Interviewer: How does an antibody grip a mostly helical patch where greasy methionines and leucines sit beside charged side chains? Our target is a bacterial carrier domain-containing protein.

Target sequence: MTRDRIFNIIVQNTCVVIPELEGHSFVETDRLADLGANSMDRAEIVMMTLESLSLKIPLIELVSAKNIGKLADLLHEKHQST

Starting antibody Fv: VH: QVQLVQSGAEVKKPGASVKVSCKASGYTFTDHFMHWVRQAPGQGLEWVGWISLKRGITFYAQKFRGRVTMTRDTSISTAYMELSRLRSDDTAVYYCARTTNIGGYSFIDYWGRGTLVTVSS VL: QAVLTQPPSVSGAPGQRVTISCTGSSSNMGDDNDVHWYQQLPGTAPKLLIYGNNNRPSGVPDRFSGSKSGTSASLAITGLQAEDEADYYCQSSPSFLLYLVFGGGTQLTVL

This is the structural model for those sequences.
């Protein structure tokens, strides 16, 4: 699965959790917190995305991802290691 | 008024399973997450995991993955935690704890009274 | 499991000020991690005392206050009272995942 498809899955799940963002033009440097996602929203988005990727990884490894671009990079790396 | 009413104390043998319930009242159940936190006798607090009450999504601490299942029934505003393959070191008080969001902070604002689970042969 | 470092015990006389420290790493107590505090009276469940580093919920006396600087947080209790005798826990989480990290707890004795 390409890194860009993973980015799009993150965006799709974000819009499920926060429907108000459906018209937003997502960029690599977007921070979910800046887009209005509280910690509960961010936890749901991440868990939905991991389910979509069939990833079973230690989630503490994701805390370094500060924006959705870095999250996509990290998940792409983990997905290729499976 | 927010209330979290937990099921009663349980005594179990090693290898058994236990299911603890937490019935919520006084608020919109699905607007919150529920954490489960345990405390062994004379010890500190240990996080077990959380469940999104709206979506049923779960996240478990690594130590409990494979042995714990968290569920909820939104029709009766009740969360559940089931722990299998019990060992004597699972003896603890198990708390449900509501997560809320205020001012951009997410935190536990209310705790249940706890359910003592004793595992002994 | 990761544990934040708290002193095992602190003590103070009625009317005095005490502080309880809570120290972690950059990964669990960094700039993106908020700290919450809970009071646990003997034989009872924990109760929220401070959230988001320094916010006091309704019903908590203003003699309780919190602060955070770097990878260290502090709970201050002024005008110490006998009913403050309890265990105190700090808790952090990555702002991102609601993964909870608790401190080991501090037993406060009022002399």
């Amino acid at each position: 699965m390409t890194r860009d498809r993973i980015f799009n899955i993150i965006v799709q799940n974000t819009c499920v959790v926060i429907p108000e963002l459906e018209g937003h033009s997502f960029v690599e440097t977007d921070r979910l917190a800046d887009l209005g996602a509280n910690s509960m929203d961010r936890a749901e988005i991440v868990m939905m995305t991991l389910e979509s990727l069939s990833l079973k990884i230690p989630l503490i490894e994701l805390v370094s991802a500060k924006n959705i671009g870095k999250l996509a990079d990290l998940l792409h790396e983990k997905h290729q290691s499976t | 008024q927010v209330q979290l009413v937990q099921s009663g104390a349980e005594v179990k043998k090693p290898g058994a399973s236990v299911k603890v319930s937490c019935k919520a009242s006084g608020y919109t159940f699905t607007d919150h997450f529920m954490h489960w936190v345990r405390q062994a006798p004379g010890q500190g607090l240990e996080w077990v995991g959380w469940i999104s009450l709206k979506r049923g999504i779960t996240f478990y601490a690594q130590k409990f993955r494979g042995r714990v299942t968290m569920t909820r029934d939104t029709s009766i505003s009740t969360a559940y935690m089931e722990l299998s393959r019990l060992r004597s070191d699972d003896t603890a008080v198990y708390y449900c704890a509501r997560t809320t969001n205020i001012g951009g902070y997410s935190f536990i604002d209310y705790w249940g009274r706890g359910t003592l689970v004793t595992v002994s042969s | 499991q990761a544990v934040l470092t708290q002193p095992p015990s602190v003590s103070g006389a009625p009317g005095q000020r005490v502080t309880i420290s809570c120290t972690g790493s950059s990964s669990n107590m960094g700039d993106d991690n908020d700290v919450h505090w809970y009071q646990q009276l003997p034989g009872t469940a924990p109760k929220l005392l401070i959230y988001g580093n320094n916010n006091r919920p309704s019903g908590v006396p203003d003699r309780f206050s919190g602060s955070k600087s770097g990878t260290s947080a502090s709970l201050a209790i002024t005008g110490l009272q006998a009913e403050d005798e309890a265990d105190y826990y700090c808790q952090s989480s990555p702002s991102f995942l609601l993964y909870l990290v608790f401190g080991g707890g501090t037993q406060l004795t009022v002399l």

Designer: It must cover nonpolar surface while offering partners to the polar groups it buries. All structures and outcomes here are predictions, with no experimental measurements behind them. Numbering is sequential along each chain; antibody residues are marked heavy or light, and the rest are the target's.

Interviewer: What happens with heavy F59V and S106K plus light Y99F?

Designer: The variant scores far below the start, our incumbent, and cannot be placed reliably. Heavy Phe59 in CDR-H2 rests against Met47 and Leu59, which valine may not reach, but the other mutations could also contribute.

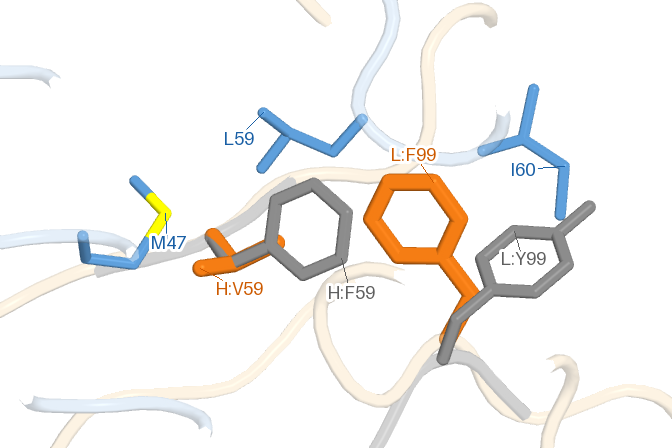
Heavy F59V and light Y99F are overlaid on the earlier pose near Met47, Leu59 and Ile60, with old side chains gray, new ones orange and target residues blue. These views use one predicted model apiece and draw its polar contacts as dashes; some don't hold up in repeat predictions, and the text doesn't count them.

Interviewer: And heavy R55M, I57K and F59L, all in CDR-H2?

Designer: Computed binding goes down sharply, leaving no dependable pose. Methionine cannot keep heavy Arg55's salt bridge to Glu44, and lysine brings charge where heavy Ile57 meets Met47 and Met48. Either could be costly.

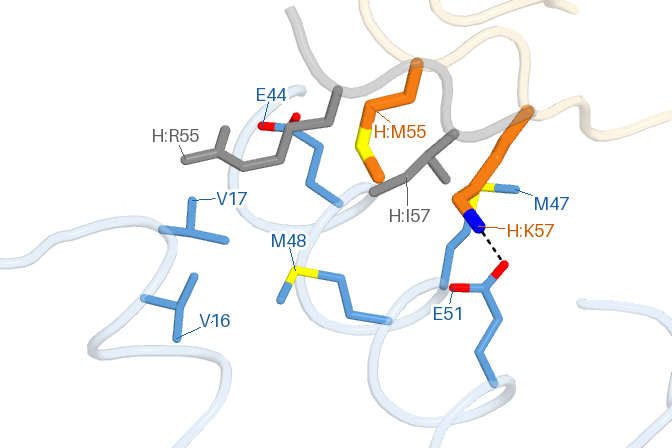
Heavy R55M and I57K appear with Val17, Glu44, Met47 and Met48.

Interviewer: What about heavy S106D with light S95G?

Designer: The score is about level, so the incumbent stays. In a shifted pose, heavy Asp106 in CDR-H3 hydrogen-bonds to Ser39 and pairs with Arg42, where serine only grazed the target. Light residue 95 loses its backbone hydrogen bonds to those residues, and heavy Ser52 its bond to Glu44, so gains and losses may cancel.

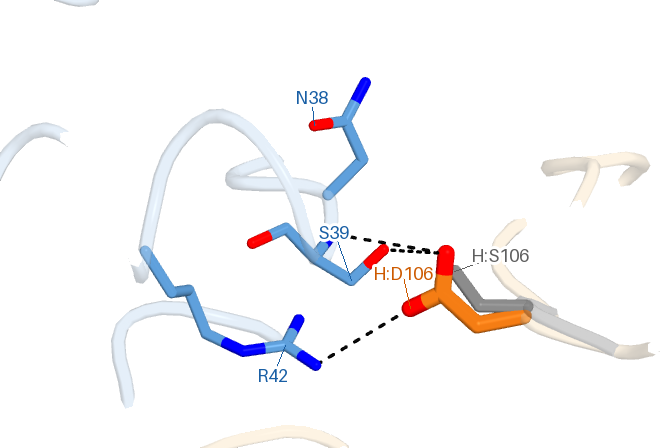
Heavy S106D is shown near Asn38, Ser39 and Arg42, with the old binder overlaid on the new pose.

Interviewer: How do heavy S52V and N101R fare?

Designer: This variant is far less likely to bind, by the model, and its placement is uncertain. Valine lacks the hydroxyl that heavy Ser52 offers Glu44, while arginine may crowd heavy Asn101's place against Asn38.

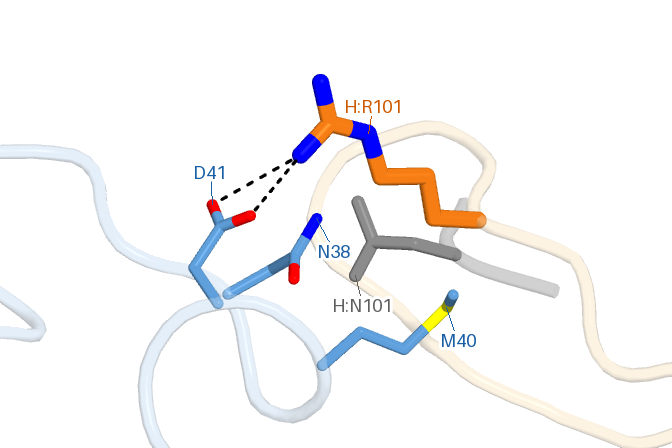
Heavy N101R is drawn with Asn38, Met40 and Asp41.

Interviewer: Take heavy F33W with light F96I and Y99H.

Designer: Together they are predicted to boost binding, and all three carry forward. In CDR-H1, heavy Trp33 keeps phenylalanine's contacts with Met40 and Glu44, adds Ala43, and hydrogen-bonds to Glu44, which a phenyl ring cannot do. In CDR-L3, light Ile96 retains Arg42 and Val46 and adds Leu62, while light His99 meets Leu59 where tyrosine had no lasting contact. Heavy Trp50 loosens from Ala43 and Met47. No single mutation can claim the gain.

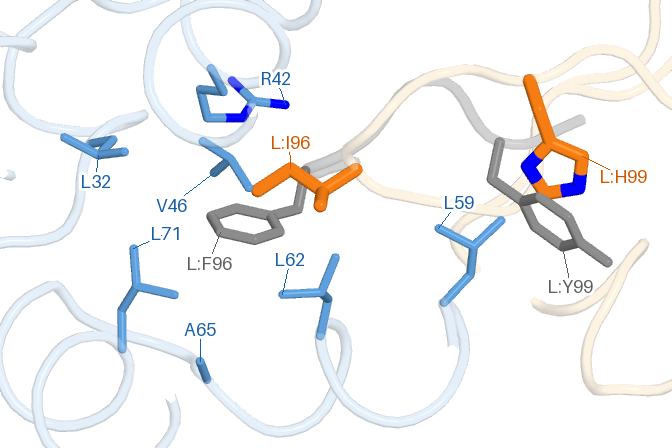
Light F96I and Y99H appear with Arg42, Val46, Leu59 and Leu62.

Interviewer: What do light I96Q and L97W do?

Designer: They score far below the new incumbent, with no trustworthy pose. Light Leu97 nestles among Ala43, Val46, Met47, Leu59 and Leu62. Tryptophan may be too large there, and glutamine too polar for the neighboring contacts.

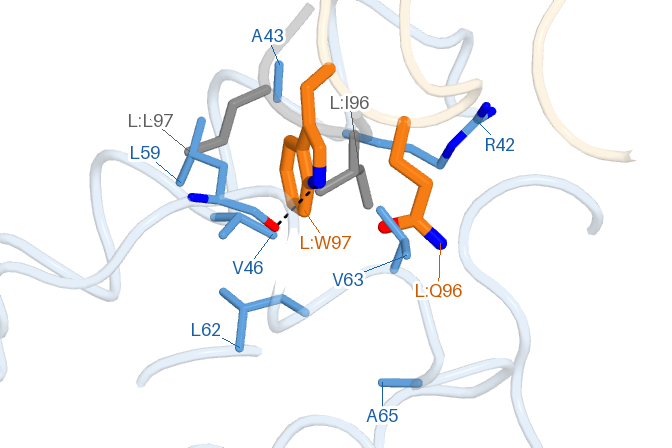
Light L97W and I96Q are shown among Arg42, Ala43, Val46, Leu59 and Leu62.

Interviewer: And heavy W50V, R55H and T58W?

Designer: That variant is greatly inferior by the score and has no clear placement. Heavy Trp50 and Thr58 only brush the target, so losing heavy Arg55's salt bridge is one suspect, although such large size changes could also distort CDR-H2.

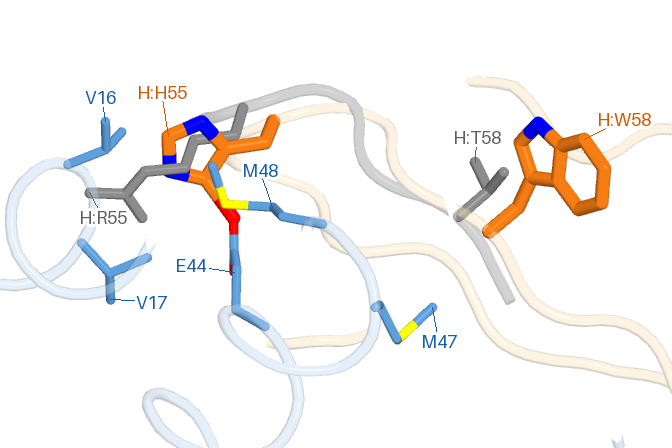
Heavy R55H and T58W are drawn beside Val17, Glu44 and Met47.

Interviewer: How about heavy W33M and R55L?

Designer: Computed binding goes down. Heavy Met33 keeps Met40 but gives up Ala43 and Glu44, and heavy Leu55 hardly reaches the target. Glu44 thus loses both a hydrogen bond and a salt bridge, the likely cost.

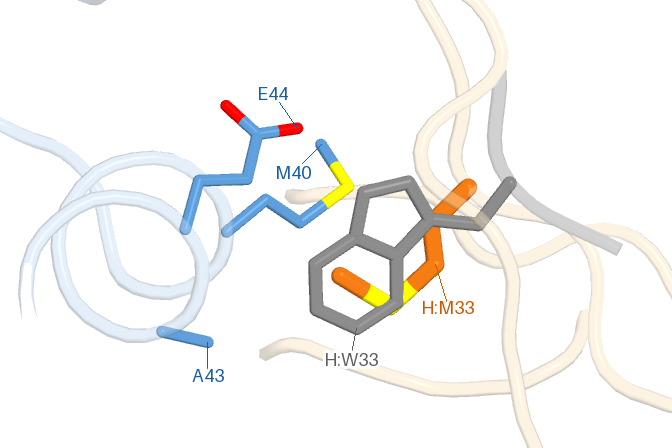
Heavy W33M appears with Met40, Ala43 and Glu44.

Interviewer: What comes of heavy S106T with light L97I?

Designer: The pair is predicted to diminish binding. Heavy Thr106 settles against Met40, but light Ile97 trades Ala43, Val46, Met47 and Leu62 for Ile60 and Val63, keeping Leu59. Heavy Asn101 also loses its hydrogen bond to Ser39. Isoleucine branches closer to the backbone than leucine, which may fit this hollow less well.

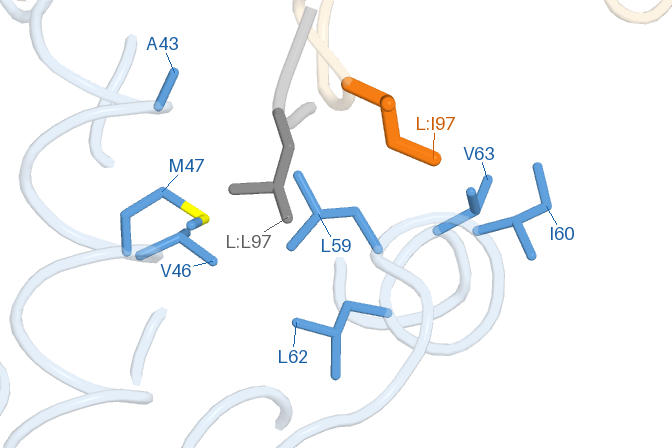
Light L97I is shown with Ala43, Val46, Leu59, Ile60 and Val63.

Interviewer: And heavy R55K with T99S?

Designer: They score far below the incumbent. Heavy Lys55 hydrogen-bonds to Val16's backbone instead of touching Val17 and pairing with Glu44, suggesting that charge alone cannot replace arginine's broad guanidinium group. Heavy Ser99, a methyl short of threonine, also loses most of its contact with Met40.

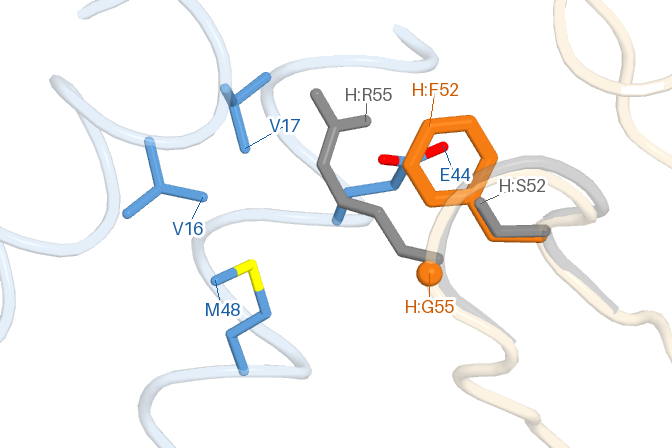
Heavy R55G and S52F are overlaid on the earlier pose.

Interviewer: Before going on, that variant belongs after another, so restore the order: what about heavy S52F, R55G and T100S?

Designer: Computed binding falls steeply against the same incumbent, and no reliable pose emerges. Heavy Ser52 and Arg55 both engage Glu44, and neither phenylalanine nor glycine offers a polar side chain, which probably leaves that carboxylate poorly satisfied. Neither this variant nor heavy R55K with T99S carries forward.

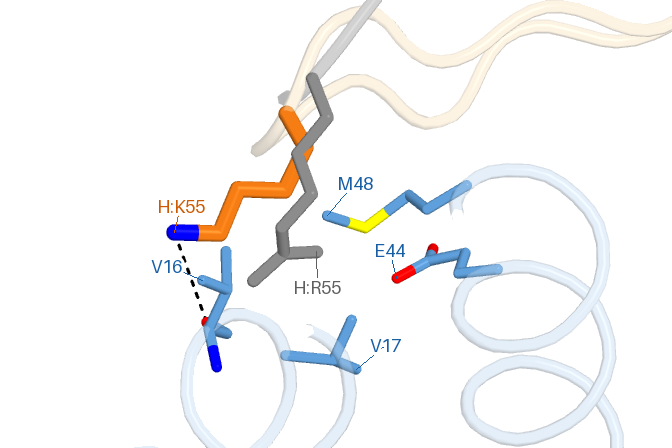
Heavy R55K is drawn with Val16, Val17 and Glu44.

Interviewer: What of heavy R55L and N101D plus light S95W?

Designer: The variant is less likely to bind, by the model. Heavy Asp101 preserves the contacts with Asn38 and Ser39, but heavy Leu55 forfeits the Glu44 salt bridge. Light Trp95 touches Val63 instead of Leu59, and light Ile96 leaves Arg42, so the cost may be shared.

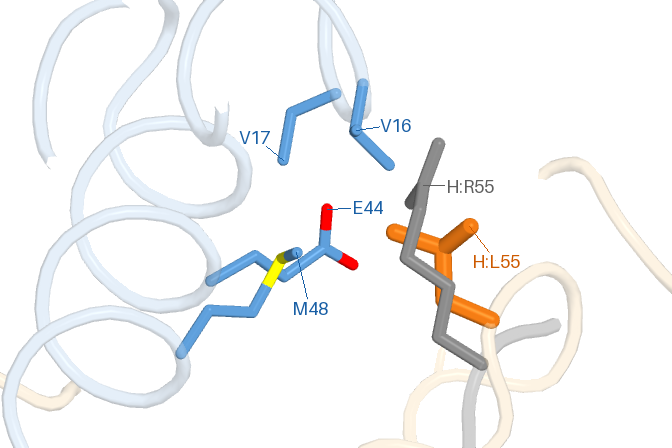
Heavy R55L appears beside Val16, Val17 and Glu44.

Interviewer: How do heavy I57M and N101H compare?

Designer: They are far inferior by the score, with no credible pose to explain why. Flexible methionine may fit less snugly than heavy Ile57 against Glu44, Met47 and Met48, and histidine may miss heavy Asn101's bond to Ser39.

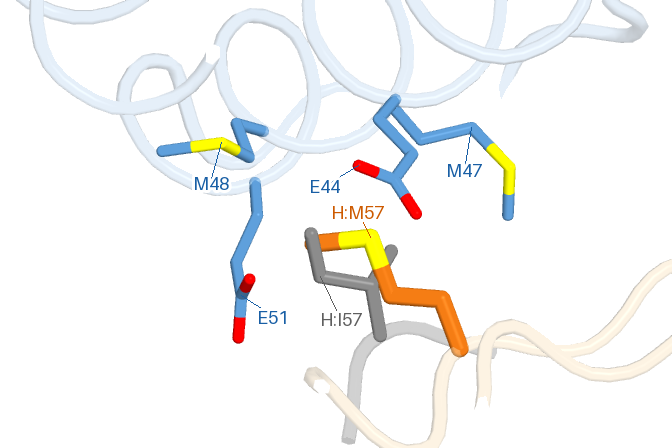
Heavy I57M is shown with Glu44, Met47 and Met48.

Interviewer: And heavy T99F with S106D, both in CDR-H3?

Designer: Computed binding goes up, making this the incumbent. Heavy Phe99 meets Met40 as threonine did, but offers an aromatic face, often a good partner for methionine. Heavy Asp106 turns a glancing contact into a hydrogen bond with Ser39. That aspartate also appears in the level-scoring variant, so its value may depend on its companions.

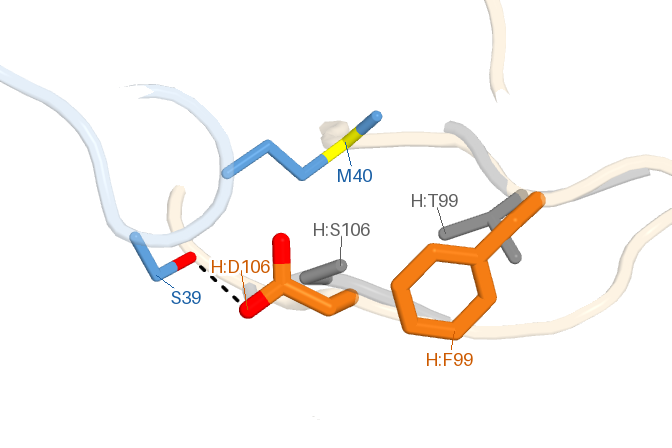
Heavy S106D and T99F are drawn with Ser39 and Met40.

Interviewer: What happens with heavy I57V and light D32G?

Designer: The variant scores above the incumbent and replaces it. Heavy Val57 keeps Met47 and Met48 while withdrawing from Glu44, perhaps leaving that charge more room. Light Asp32 in CDR-L1 pairs with Lys66 in the starting design, but by now has no stable contact, nor does glycine. Light Ile96 loses Val46. These contacts don't clearly explain the gain.

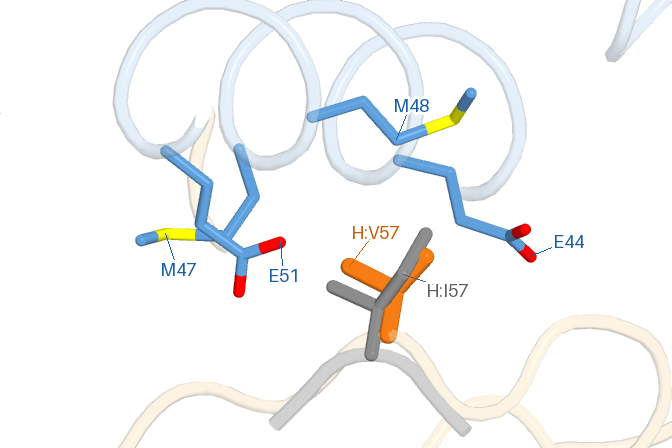
Heavy I57V appears with Glu44, Met47 and Met48.

Interviewer: Which design is best overall?

Designer: This one, which is far more likely to bind than the start, by the model, and has a confidently predicted interface. It carries heavy F33W, I57V, T99F and S106D, with light D32G, F96I and Y99H.

Final sequence: VH: QVQLVQSGAEVKKPGASVKVSCKASGYTFTDHWMHWVRQAPGQGLEWVGWISLKRGVTFYAQKFRGRVTMTRDTSISTAYMELSRLRSDDTAVYYCARFTNIGGYDFIDYWGRGTLVTVSS VL: QAVLTQPPSVSGAPGQRVTISCTGSSSNMGDGNDVHWYQQLPGTAPKLLIYGNNNRPSGVPDRFSGSKSGTSASLAITGLQAEDEADYYCQSSPSILLHLVFGGGTQLTVL

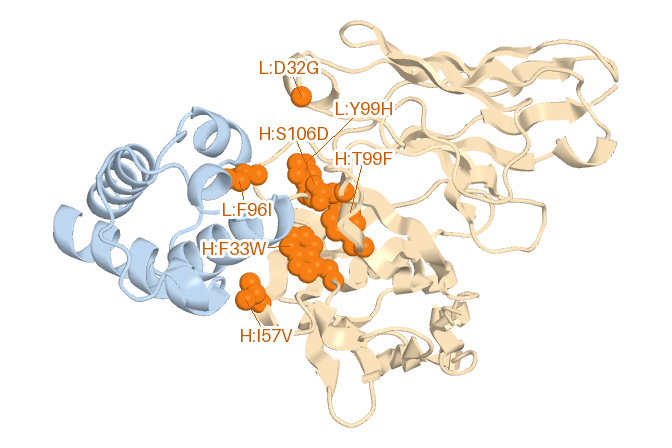
The whole final complex shows the target in pale blue and the binder in pale orange, with side chains that differ from the start as orange spheres.

Interviewer: So what does this target want from a binder?

Designer: The predictions favor polar partners for two target residues. Glu44 takes hydrogen bonds from heavy Trp33 and Ser52 and a salt bridge from heavy Arg55, while Ser39 bonds with heavy Asn101 and Asp106.

Around them, the favored side chains are mostly nonpolar: aromatic heavy Trp33 and Phe99 with light Leu98 at Met40, compact heavy Val57 at Met47 and Met48, and heavy Phe59 spanning Met47 and Leu59. Light Leu97 fills the hollow between Ala43 and Leu62, flanked by light Ile96 and His99.

They disfavor stripping Glu44 of partners, putting charge against the methionines, and enlarging or rebranching light Leu97. Every variant replacing heavy Arg55 scores lower, though each carries other mutations, so these preferences remain inferences.